# Side-chain swaps in a nanobody against a Vibrio YopX family protein

Target, a YopX family protein from Vibrio: MRKLKFRGVCIKTGKYVYGGGIDSQRDTPVIINHGEKHFVDPKSIAQFTGLLDMHGIEIYETDLVKWGHVNGYEENRPREAVVKFKPDLCFETFNLGQYNHTFHFGNFAYAGVINKAMEVFGNTYDNQDIIDMANSEDA

Starting nanobody, numbered sequentially along the chain: DVQLVESGGGVVQPGGSLRLSCVASGYAVRNRPMGWYRQAPGKEREKVAHIYRKGITLYADSAKGRFTISRDESKNTVYLQMNSLRPEDTAAYYCRAFDSSTRTNYWGQGTLVTVSS

Structure prediction before any mutation:
Amino acid sequence: MRKLKFRGVCIKTGKYVYGGGIDSQRDTPVIINHGEKHFVDPKSIAQFTGLLDMHGIEIYETDLVKWGHVNGYEENRPREAVVKFKPDLCFETFNLGQYNHTFHFGNFAYAGVINKAMEVFGNTYDNQDIIDMANSEDA
Amino acid sequence: DVQLVESGGGVVQPGGSLRLSCVASGYAVRNRPMGWYRQAPGKEREKVAHIYRKGITLYADSAKGRFTISRDESKNTVYLQMNSLRPEDTAAYYCRAFDSSTRTNYWGQGTLVTVSS
């Protein structure tokens, strides 16, 4: 069974909090960790995907991930993508220009292992500038 | 007004090293996305390296392991250290700054790198 876990930025401390419970049906959402309630910025809420990256780092919705070319794929360029649920787990690339597209987790030839070739290097809450710069390359 | 001025290009033998500098004026490099690009004659301009907030860096495959982007905020300067240079690295190298608030790109004039035996 996939571990249910949520991440958010605590409004009071500005630090990341993690917990298995969430109440997102209120104006200020709450992440619950061992019964403790943490009010979080709604824009920071991310669900754990159930997957770890190549370094054992938990991969969350909104994370930025990169991975090298997988042999046999059409493109020989490394990929950099945002982790999303739409509604299934997918990776939307942002570094391929007109060839950006959505990779759905179930479509990889090595489903269940591709995450072990990925590296988390940021998230959209902290690092939107990475995506913005990639999307405005046409000077 | 924003200006980016590249320097440090030149002629070097294969296997050699160069350090490019991009001095910014009218634009603070601290915690802002900056990049190096290159364009060989008859080719499209391509990304070489980017540096972002918190020191996060991303490299093109062709640069990985050989080139390093860095910045010195006190000198308002971004660097590209290029090692193990190859003839295919021959190109004009351009510095890029992106202002996310105005969605404006700023480019330098370029500095020429020639790697030849």
């Amino acid at each position: 069974m996939r571990k249910l876990k949520f991440r958010g930025v605590c409004i009071k401390t500005g630090k990341y909090v993690y917990g298995g419970g969430i109440d997102s049906q209120r104006d200020t959402p709450v992440i619950i960790n061992h019964g403790e309630k943490h009010f979080v910025d709604p824009k920071s809420i991310a669900q754990f995907t159930g997957l770890l990256d190549m370094h054992g780092i938990e991969i969350y919705e909104t994370d930025l991930v990169k991975w090298g070319h997988v042999n046999g794929y059409e493109e020989n360029r490394p990929r950099e993508a945002v982790v999303k649920f739409k509604p299934d787990l997918c990776f939307e690339t942002f570094n391929l220009g007109q060839y950006n597209h959505t990779f759905h987790f179930g479509n990889f030839a090595y489903a269940g292992v591709i995450n072990k070739a990925m590296e988390v290097f940021g998230n959209t809450y902290d690092n939107q500038d990475i995506i913005d710069m990639a999307n405005s390359e046409d000077a | 007004d924003v200006q980016l001025v590249e320097s440090g290009g030149g002629v070097v033998q294969p296997g050699g090293s160069l350090r490019l500098s991009c001095v910014a004026s009218g634009y603070a490099v601290r915690n802002r996305p900056m990049g190096w690009y290159r364009q060989a004659p008859g080719k499209e301009r391509e990304k070489v390296a980017h540096i972002y907030r918190k020191g996060i860096t991303l490299y093109a495959d062709s640069a990985k392991g050989r080139f390093t982007i860095s910045r010195d905020e006190s000198k308002n300067t971004v660097y590209l250290q290029m090692n193990s240079l190859r003839p295919e690295d021959t190109a004009a190298y351009y510095c890029r700054a992106f202002d996310s608030s105005t969605r404006t790109n700023y480019w330098g004039q370029g500095t020429l790198v020639t790697v030849s035996s």

All structures and binding effects described here were computed, and experiments would be needed to confirm them.

## P33I + Y52M

The first variant changed two binder residues: Pro33 in CDR1, which rested on target Met133, and Tyr52 in CDR2, which lay across target Asp129, Ile130 and Met133. Predicted binding was far weaker, and the starting sequence remained the working design. No reliable pose emerged, so the loss could not be traced to either swap.

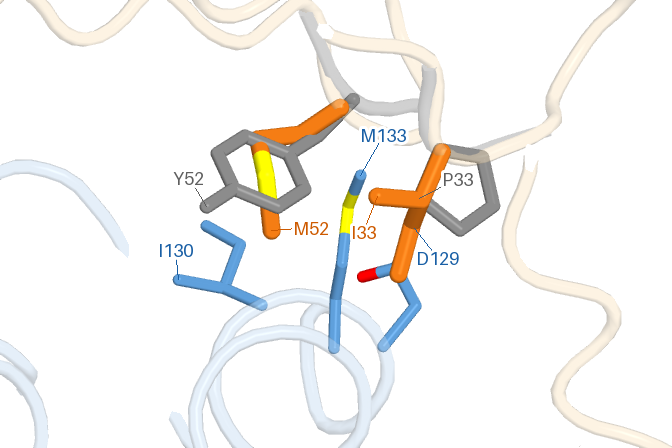
P33I + Y52M overlaid on the earlier pose, with old side chains gray, new ones orange, and target Asp129, Ile130 and Met133 blue. Dashes in these pictures mark polar contacts in a single prediction; the text follows the consensus of the predictions, so the two can differ.

## M34L + R96Y

Binder Met34 in CDR1 only grazed target Met133. Arg96 in CDR3 contacted target Met133 and Glu137 and hydrogen-bonded to Ser136 and the Met133 backbone. The pair proved far inferior by the score and was dropped. Its pose was uncertain, but tyrosine plausibly could not replace arginine's several hydrogen-bond donors.

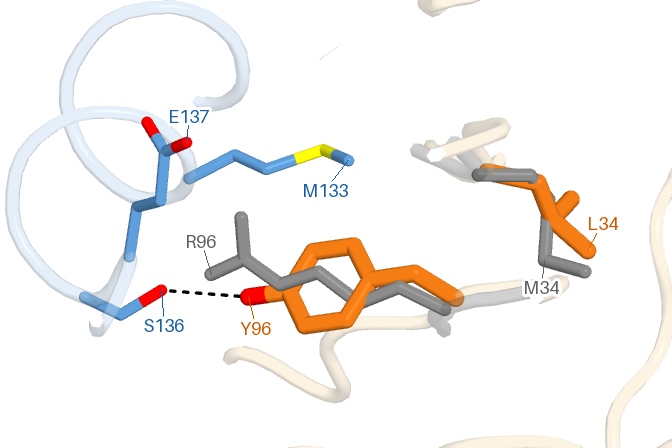
M34L + R96Y beside target Met133, Ser136 and Glu137.

## M34T

Binder Met34, with its marginal contact to target Met133, was next changed alone. Predicted binding was stronger, and M34T entered the working design. Threonine touched Met133 just as lightly, while binder Arg53 lost a hydrogen bond to the target Asp126 backbone. These contacts did not explain the gain.

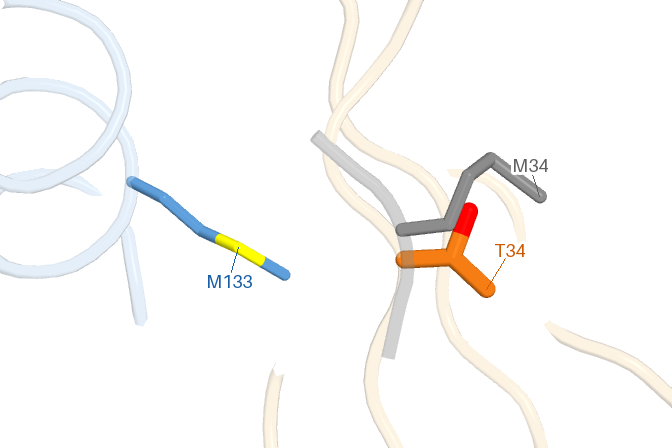
M34T near target Met133.

## N105D

Binder Asn105 in CDR3 formed a hydrogen bond to the backbone of target Ser136. With aspartate there, predicted binding was about the same, and the swap was not kept. Asp105 made no lasting contact, and binder Arg96 lost its hold on target Glu137 and the Met133 backbone. A new hydrogen bond from binder Lys47 to target Asn95 may have compensated.

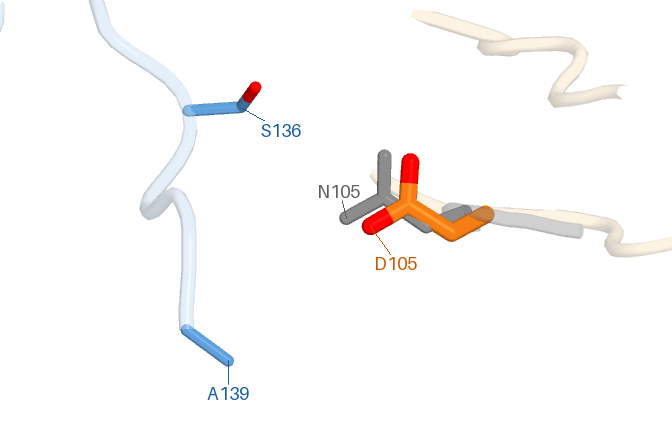
N105D with target Ser136 and Ala139.

## Y52I + I56W

In the binder's CDR2, Tyr52 covered target Asp129, Ile130 and Met133, while Ile56 sat against target Phe121, Asn127 and Ile130. By the score, this variant was far inferior to the working design. It could not be placed with confidence. Tryptophan may have been too large for position 56, although its effect was not separated from that of Y52I.

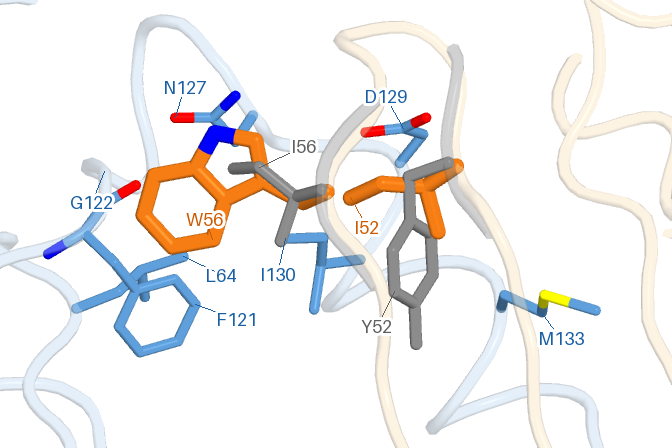
Y52I + I56W overlaid on the earlier pose, near target Phe121, Asn127, Asp129, Ile130 and Met133.

## R32Y + Y52G

Binder Arg32 in CDR1 had no consistent partner, whereas the Tyr52 ring met target Asp129, Ile130 and Met133. The two swaps strengthened predicted binding and were carried forward.

Tyr32 also lacked a steady contact, and Gly52 merely brushed Asp129 and Ile130. Binder Lys47 and His50 now reached target Leu96, and Lys47 hydrogen-bonded to the target Ala134 backbone. Binder Tyr37 and Arg96 lost contacts with target Glu137, and binder Asn105 lost its bond to target Ser136. Removing the ring may have let the surfaces settle differently, but neither swap was tested alone.

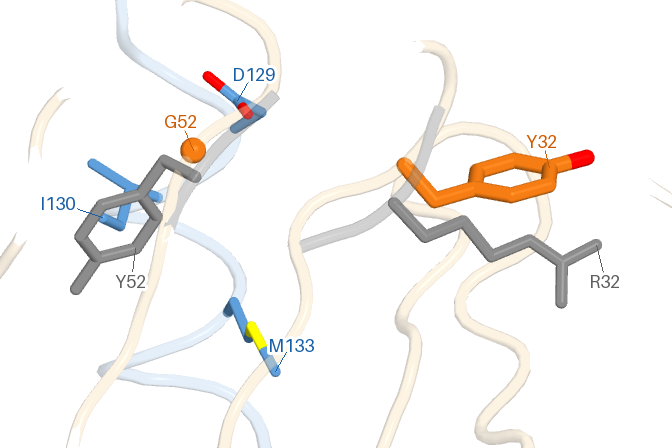
R32Y + Y52G with target Asp129, Ile130 and Met133.

## P33L

Binder Pro33 now lay against target Asp129 and Met133. Leucine gave weaker predicted binding, so proline stayed. Leu33 kept both partners and added target Ile130, but binder Phe98 lost contact with target Asp132. Proline's compact, rigid ring may have suited this loop better than a branched side chain, a reading consistent with the earlier variant containing P33I.

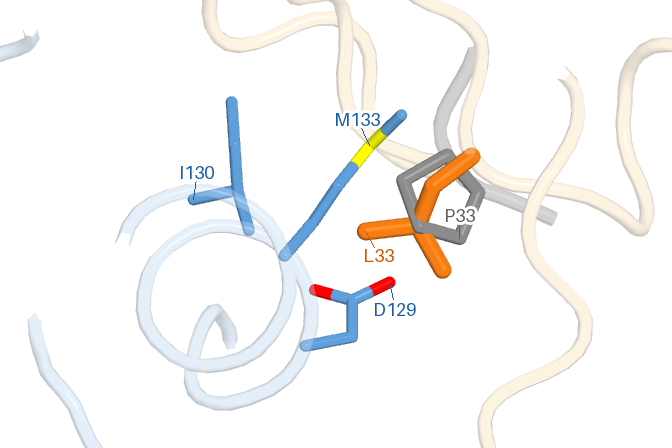
P33L against target Asp129, Ile130 and Met133.

## G52T + N105Q

Both binder positions made only faint contacts, Gly52 with target Asp129 and Ile130, and Asn105 with target Glu137, Asp138 and Ala139. The variant was far inferior by the score and was set aside. Thr52 pressed on Ile130, Gln105 grazed Asp138, and binder Arg96 lost its bond to the target Met133 backbone. Added bulk at 52 may have disturbed the fit, though N105Q could also have contributed.

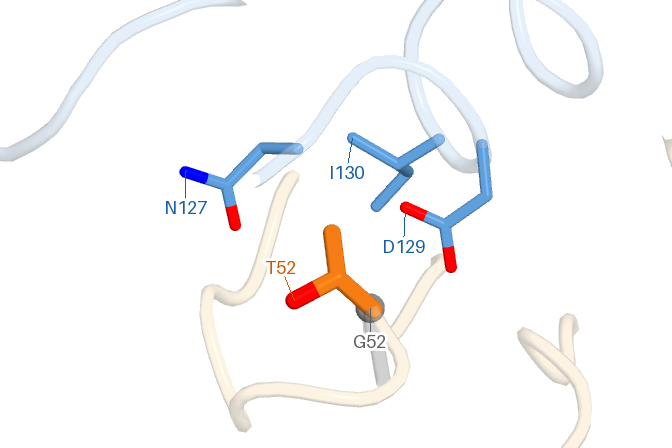
G52T near target Asn127, Asp129 and Ile130.

## I56V

This swap trimmed one carbon from binder Ile56, which contacted target Phe121, Asn127 and Ile130. Predicted binding was essentially unchanged, and isoleucine was retained. Valine kept Phe121 and Asn127 but gave up Ile130, suggesting that this particular contact was dispensable.

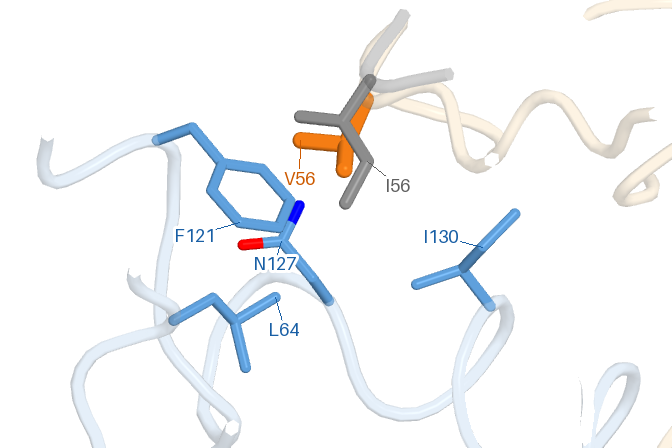
I56V among target Leu64, Phe121, Asn127 and Ile130.

## L58W

Binder Leu58 in CDR2 nestled among target Glu80, Phe94, Leu96, Phe121 and Ile130. Tryptophan made predicted binding far weaker and was rejected. No dependable pose was found. Leucine probably already filled this largely hydrophobic site, leaving too little room for an indole ring.

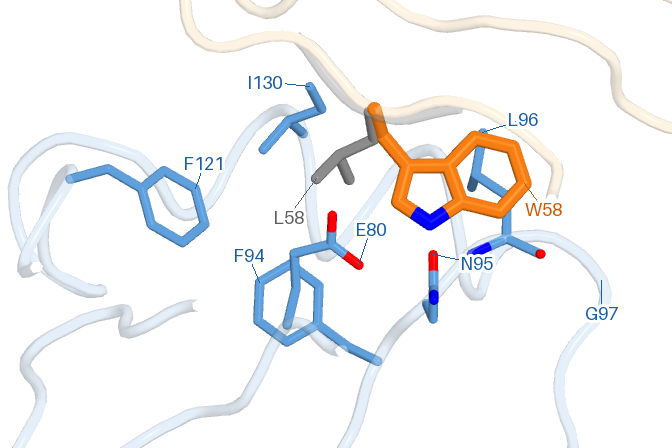
L58W overlaid on the earlier pose, among target Glu80, Phe94, Leu96, Phe121 and Ile130.

## Y59D + F98Y

Binder Tyr59 in CDR2 skimmed target Leu96, and Phe98 in CDR3 rested on target Asp132, Met133 and Ser136. This combination was superior by the score and became the working design.

Tyr98 kept the same partners, Asp59 lightly touched target Glu80, and binder Lys47, His50 and Leu58 all lost contact with Leu96. A tyrosine hydroxyl might suit the polar surroundings of position 98, but the contacts revealed neither a clear cause nor which swap mattered.

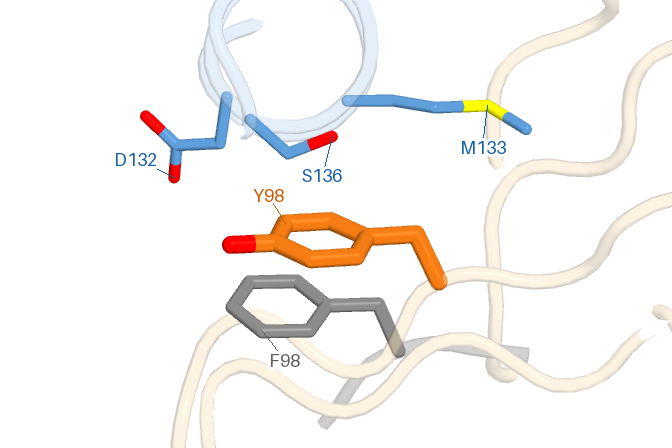
F98Y against target Asp132, Met133 and Ser136.

## G35V

Binder Gly35 in CDR1 scarcely reached target Met133. Predicted binding became far weaker with valine, so glycine remained. Val35 made firmer contact with Met133, while binder Ser100 separated from target Asp132. The new side chain probably took up space that Met133 needed, so that closer contact meant crowding.

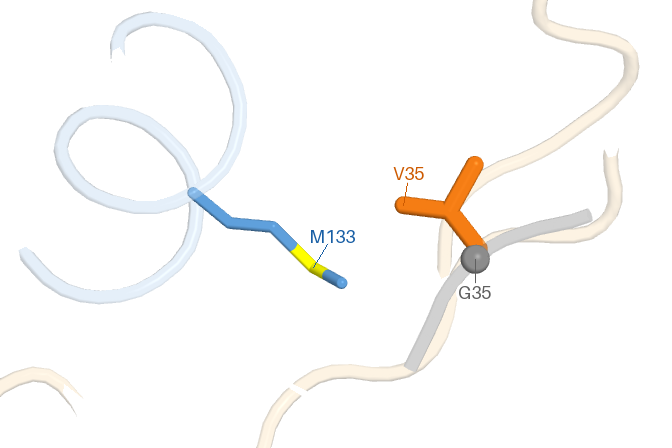
G35V beside target Met133.

## G52Y + T57S

This variant restored tyrosine at binder Gly52, which brushed target Asp129 and Ile130, and shortened Thr57 in CDR2, which grazed target Phe121 and Ile130. It was far inferior by the score and was discarded.

Tyr52 regained its original partners, Ser57 had no steady contact, and the nanobody shifted. Binder Asp61 reached target Pro78, but binder His50 lost target Ile130 and Ala134, and binder Ile56 lost target Asn127. The ring may have displaced its neighbors, although T57S could have shared responsibility.

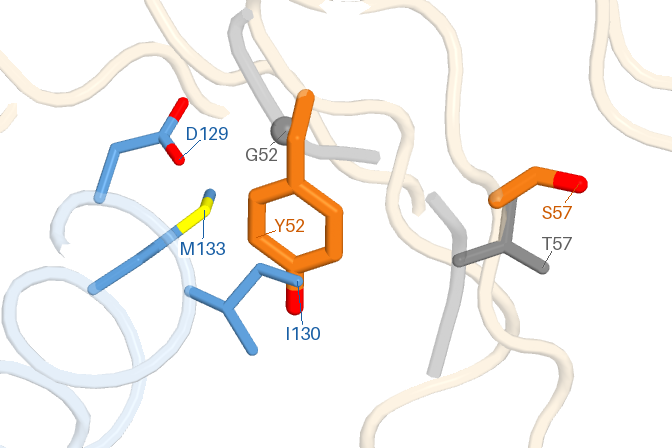
G52Y + T57S with target Asp129, Ile130 and Met133.

## L58R + Y98W

Binder Leu58 contacted target Glu80, Phe94, Asn95, Phe121 and Ile130, while binder Tyr98 lay on target Asp132, Met133 and Ser136. Far weaker predicted binding ruled out the pair. Without a trustworthy pose, the cause remained open: burying a charge at 58 and enlarging the ring at 98 were both plausible penalties.

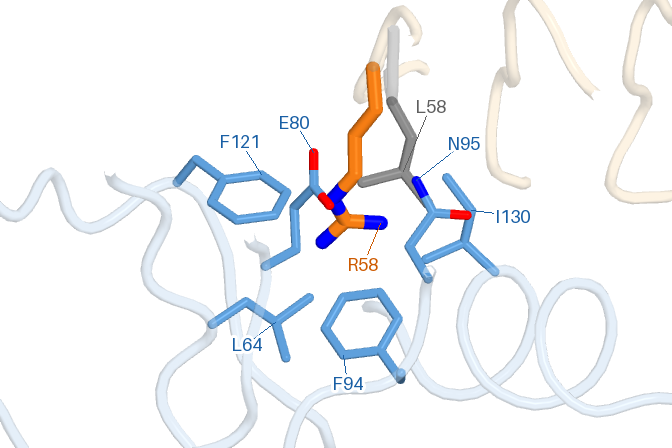
L58R overlaid on the earlier pose, among target Glu80, Phe94, Phe121 and Ile130.

## D59K + Y98P

Here the charge was reversed at binder Asp59, which just reached target Glu80, and proline replaced the Tyr98 ring covering target Asp132, Met133 and Ser136. The result was far inferior by the score, and neither swap was kept. The pose was unresolved. Proline would remove the aromatic surface and could distort CDR3, though the lysine's role was unknown.

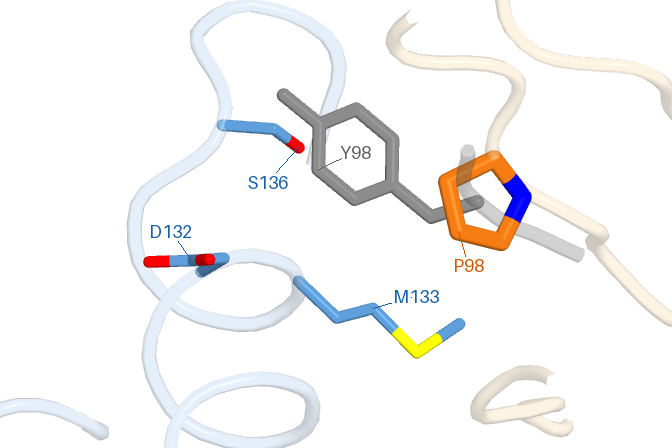
Y98P overlaid on the earlier pose, near target Asp132, Met133 and Ser136.

## K54R

Binder Lys54 in CDR2 leaned on target Asp126 and formed a salt bridge with it. Arginine was comparable by the score, and the working design kept lysine. Arg54 preserved both interactions, and binder Asp61 gained contact with target Pro78. Either positive side chain apparently served this acidic partner.

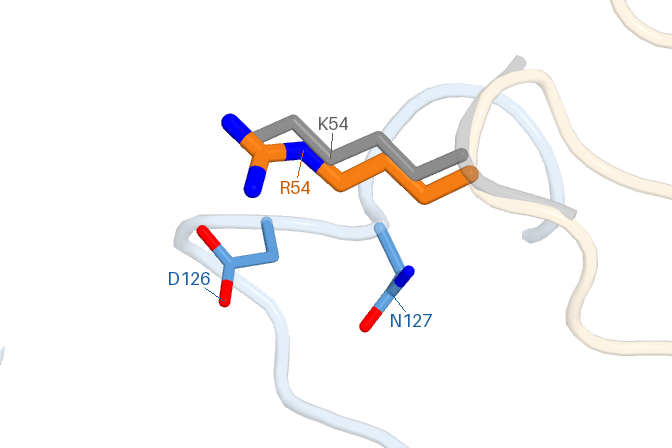
K54R beside target Asp126 and Asn127.

## G52L + R96Y

Binder Gly52 lightly touched target Asp129 and Ile130. Binder Arg96 lay against target Met133 and hydrogen-bonded to its backbone and to Ser136. Swapping both left predicted binding far weaker, so the working design stood. No convincing pose resulted. Crowding at 52 or lost hydrogen bonds at 96 would each fit the earlier variants.

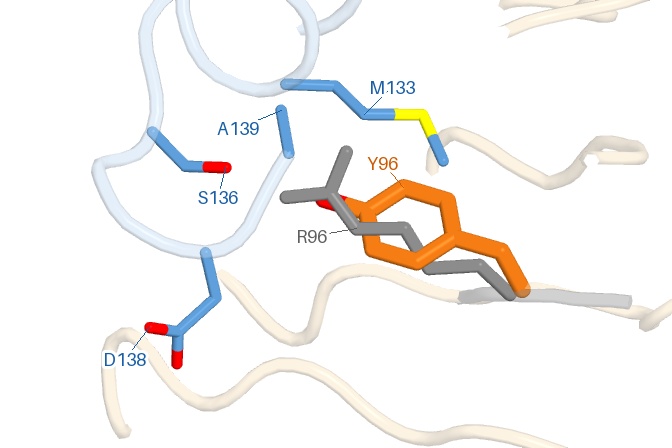
R96Y overlaid on the earlier pose, near target Met133, Ser136, Asp138 and Ala139.

## G35L + D59G

Binder Gly35 and Asp59 made glancing contacts with target Met133 and Glu80, respectively. By the score the variant was far inferior, and it was not adopted. Leu35 pressed against Met133, Gly59 still grazed Glu80, the pose moved, and binder Leu58 lost target Phe94. The resemblance to G35V suggested crowding at 35, although D59G was not tested separately.

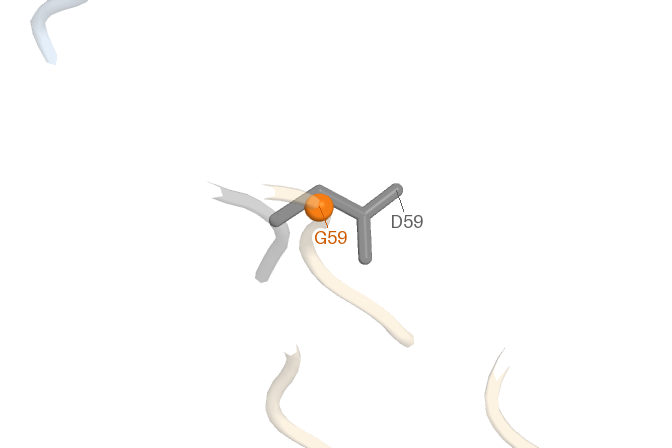
D59G, with no target residue close enough to be drawn.

## The final design

The best design came from the Y59D + F98Y variant and carried R32Y + M34T + Y52G + Y59D + F98Y. It was far superior to the start by the score, and its interface was predicted with moderate confidence.

Final sequence: DVQLVESGGGVVQPGGSLRLSCVASGYAVRNYPTGWYRQAPGKEREKVAHIGRKGITLDADSAKGRFTISRDESKNTVYLQMNSLRPEDTAAYYCRAYDSSTRTNYWGQGTLVTVSS

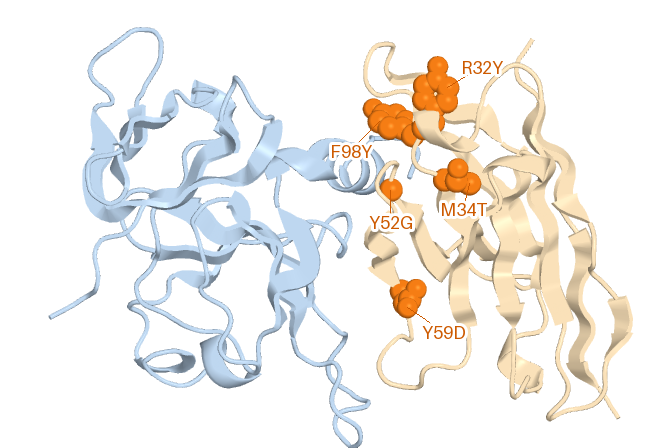
The final complex, with the target pale blue, the binder pale orange and side chains that differ from the start as orange spheres.

## What this target wants from a binder

The predictions favored a binder that surrounded target Met133 without crowding it. Binder Pro33, His50, Arg96 and Tyr98 supplied that enclosure, with a compact ring at 33, hydrogen-bond donors at 96 and a single aromatic ring at 98. Glycine was preferred at 35 and probably at 52, although position 52 was only changed in paired swaps.

Against target Phe121 and Ile130, the models favored medium-sized aliphatic side chains: leucine at binder position 58 and isoleucine or valine at 56. Positive charges met the target's acidic residues, with binder Arg53 pairing with Asp129 and either lysine or arginine at 54 with Asp126. Binder Lys47, in the framework, added hydrogen bonds to target Asn95 and Ala134, and binder Ser100 met target Asp132. Positions 47, 50, 53 and 100 were never varied, so their roles rested on modelled contacts alone.

The predictions argued most directly against leucine at 33, added bulk at 35 and tryptophan at 58. Paired swaps also cautioned against refilling position 52, placing tryptophan at 56 or a charge at 58, replacing Arg96 with tyrosine, and putting tryptophan or proline at 98.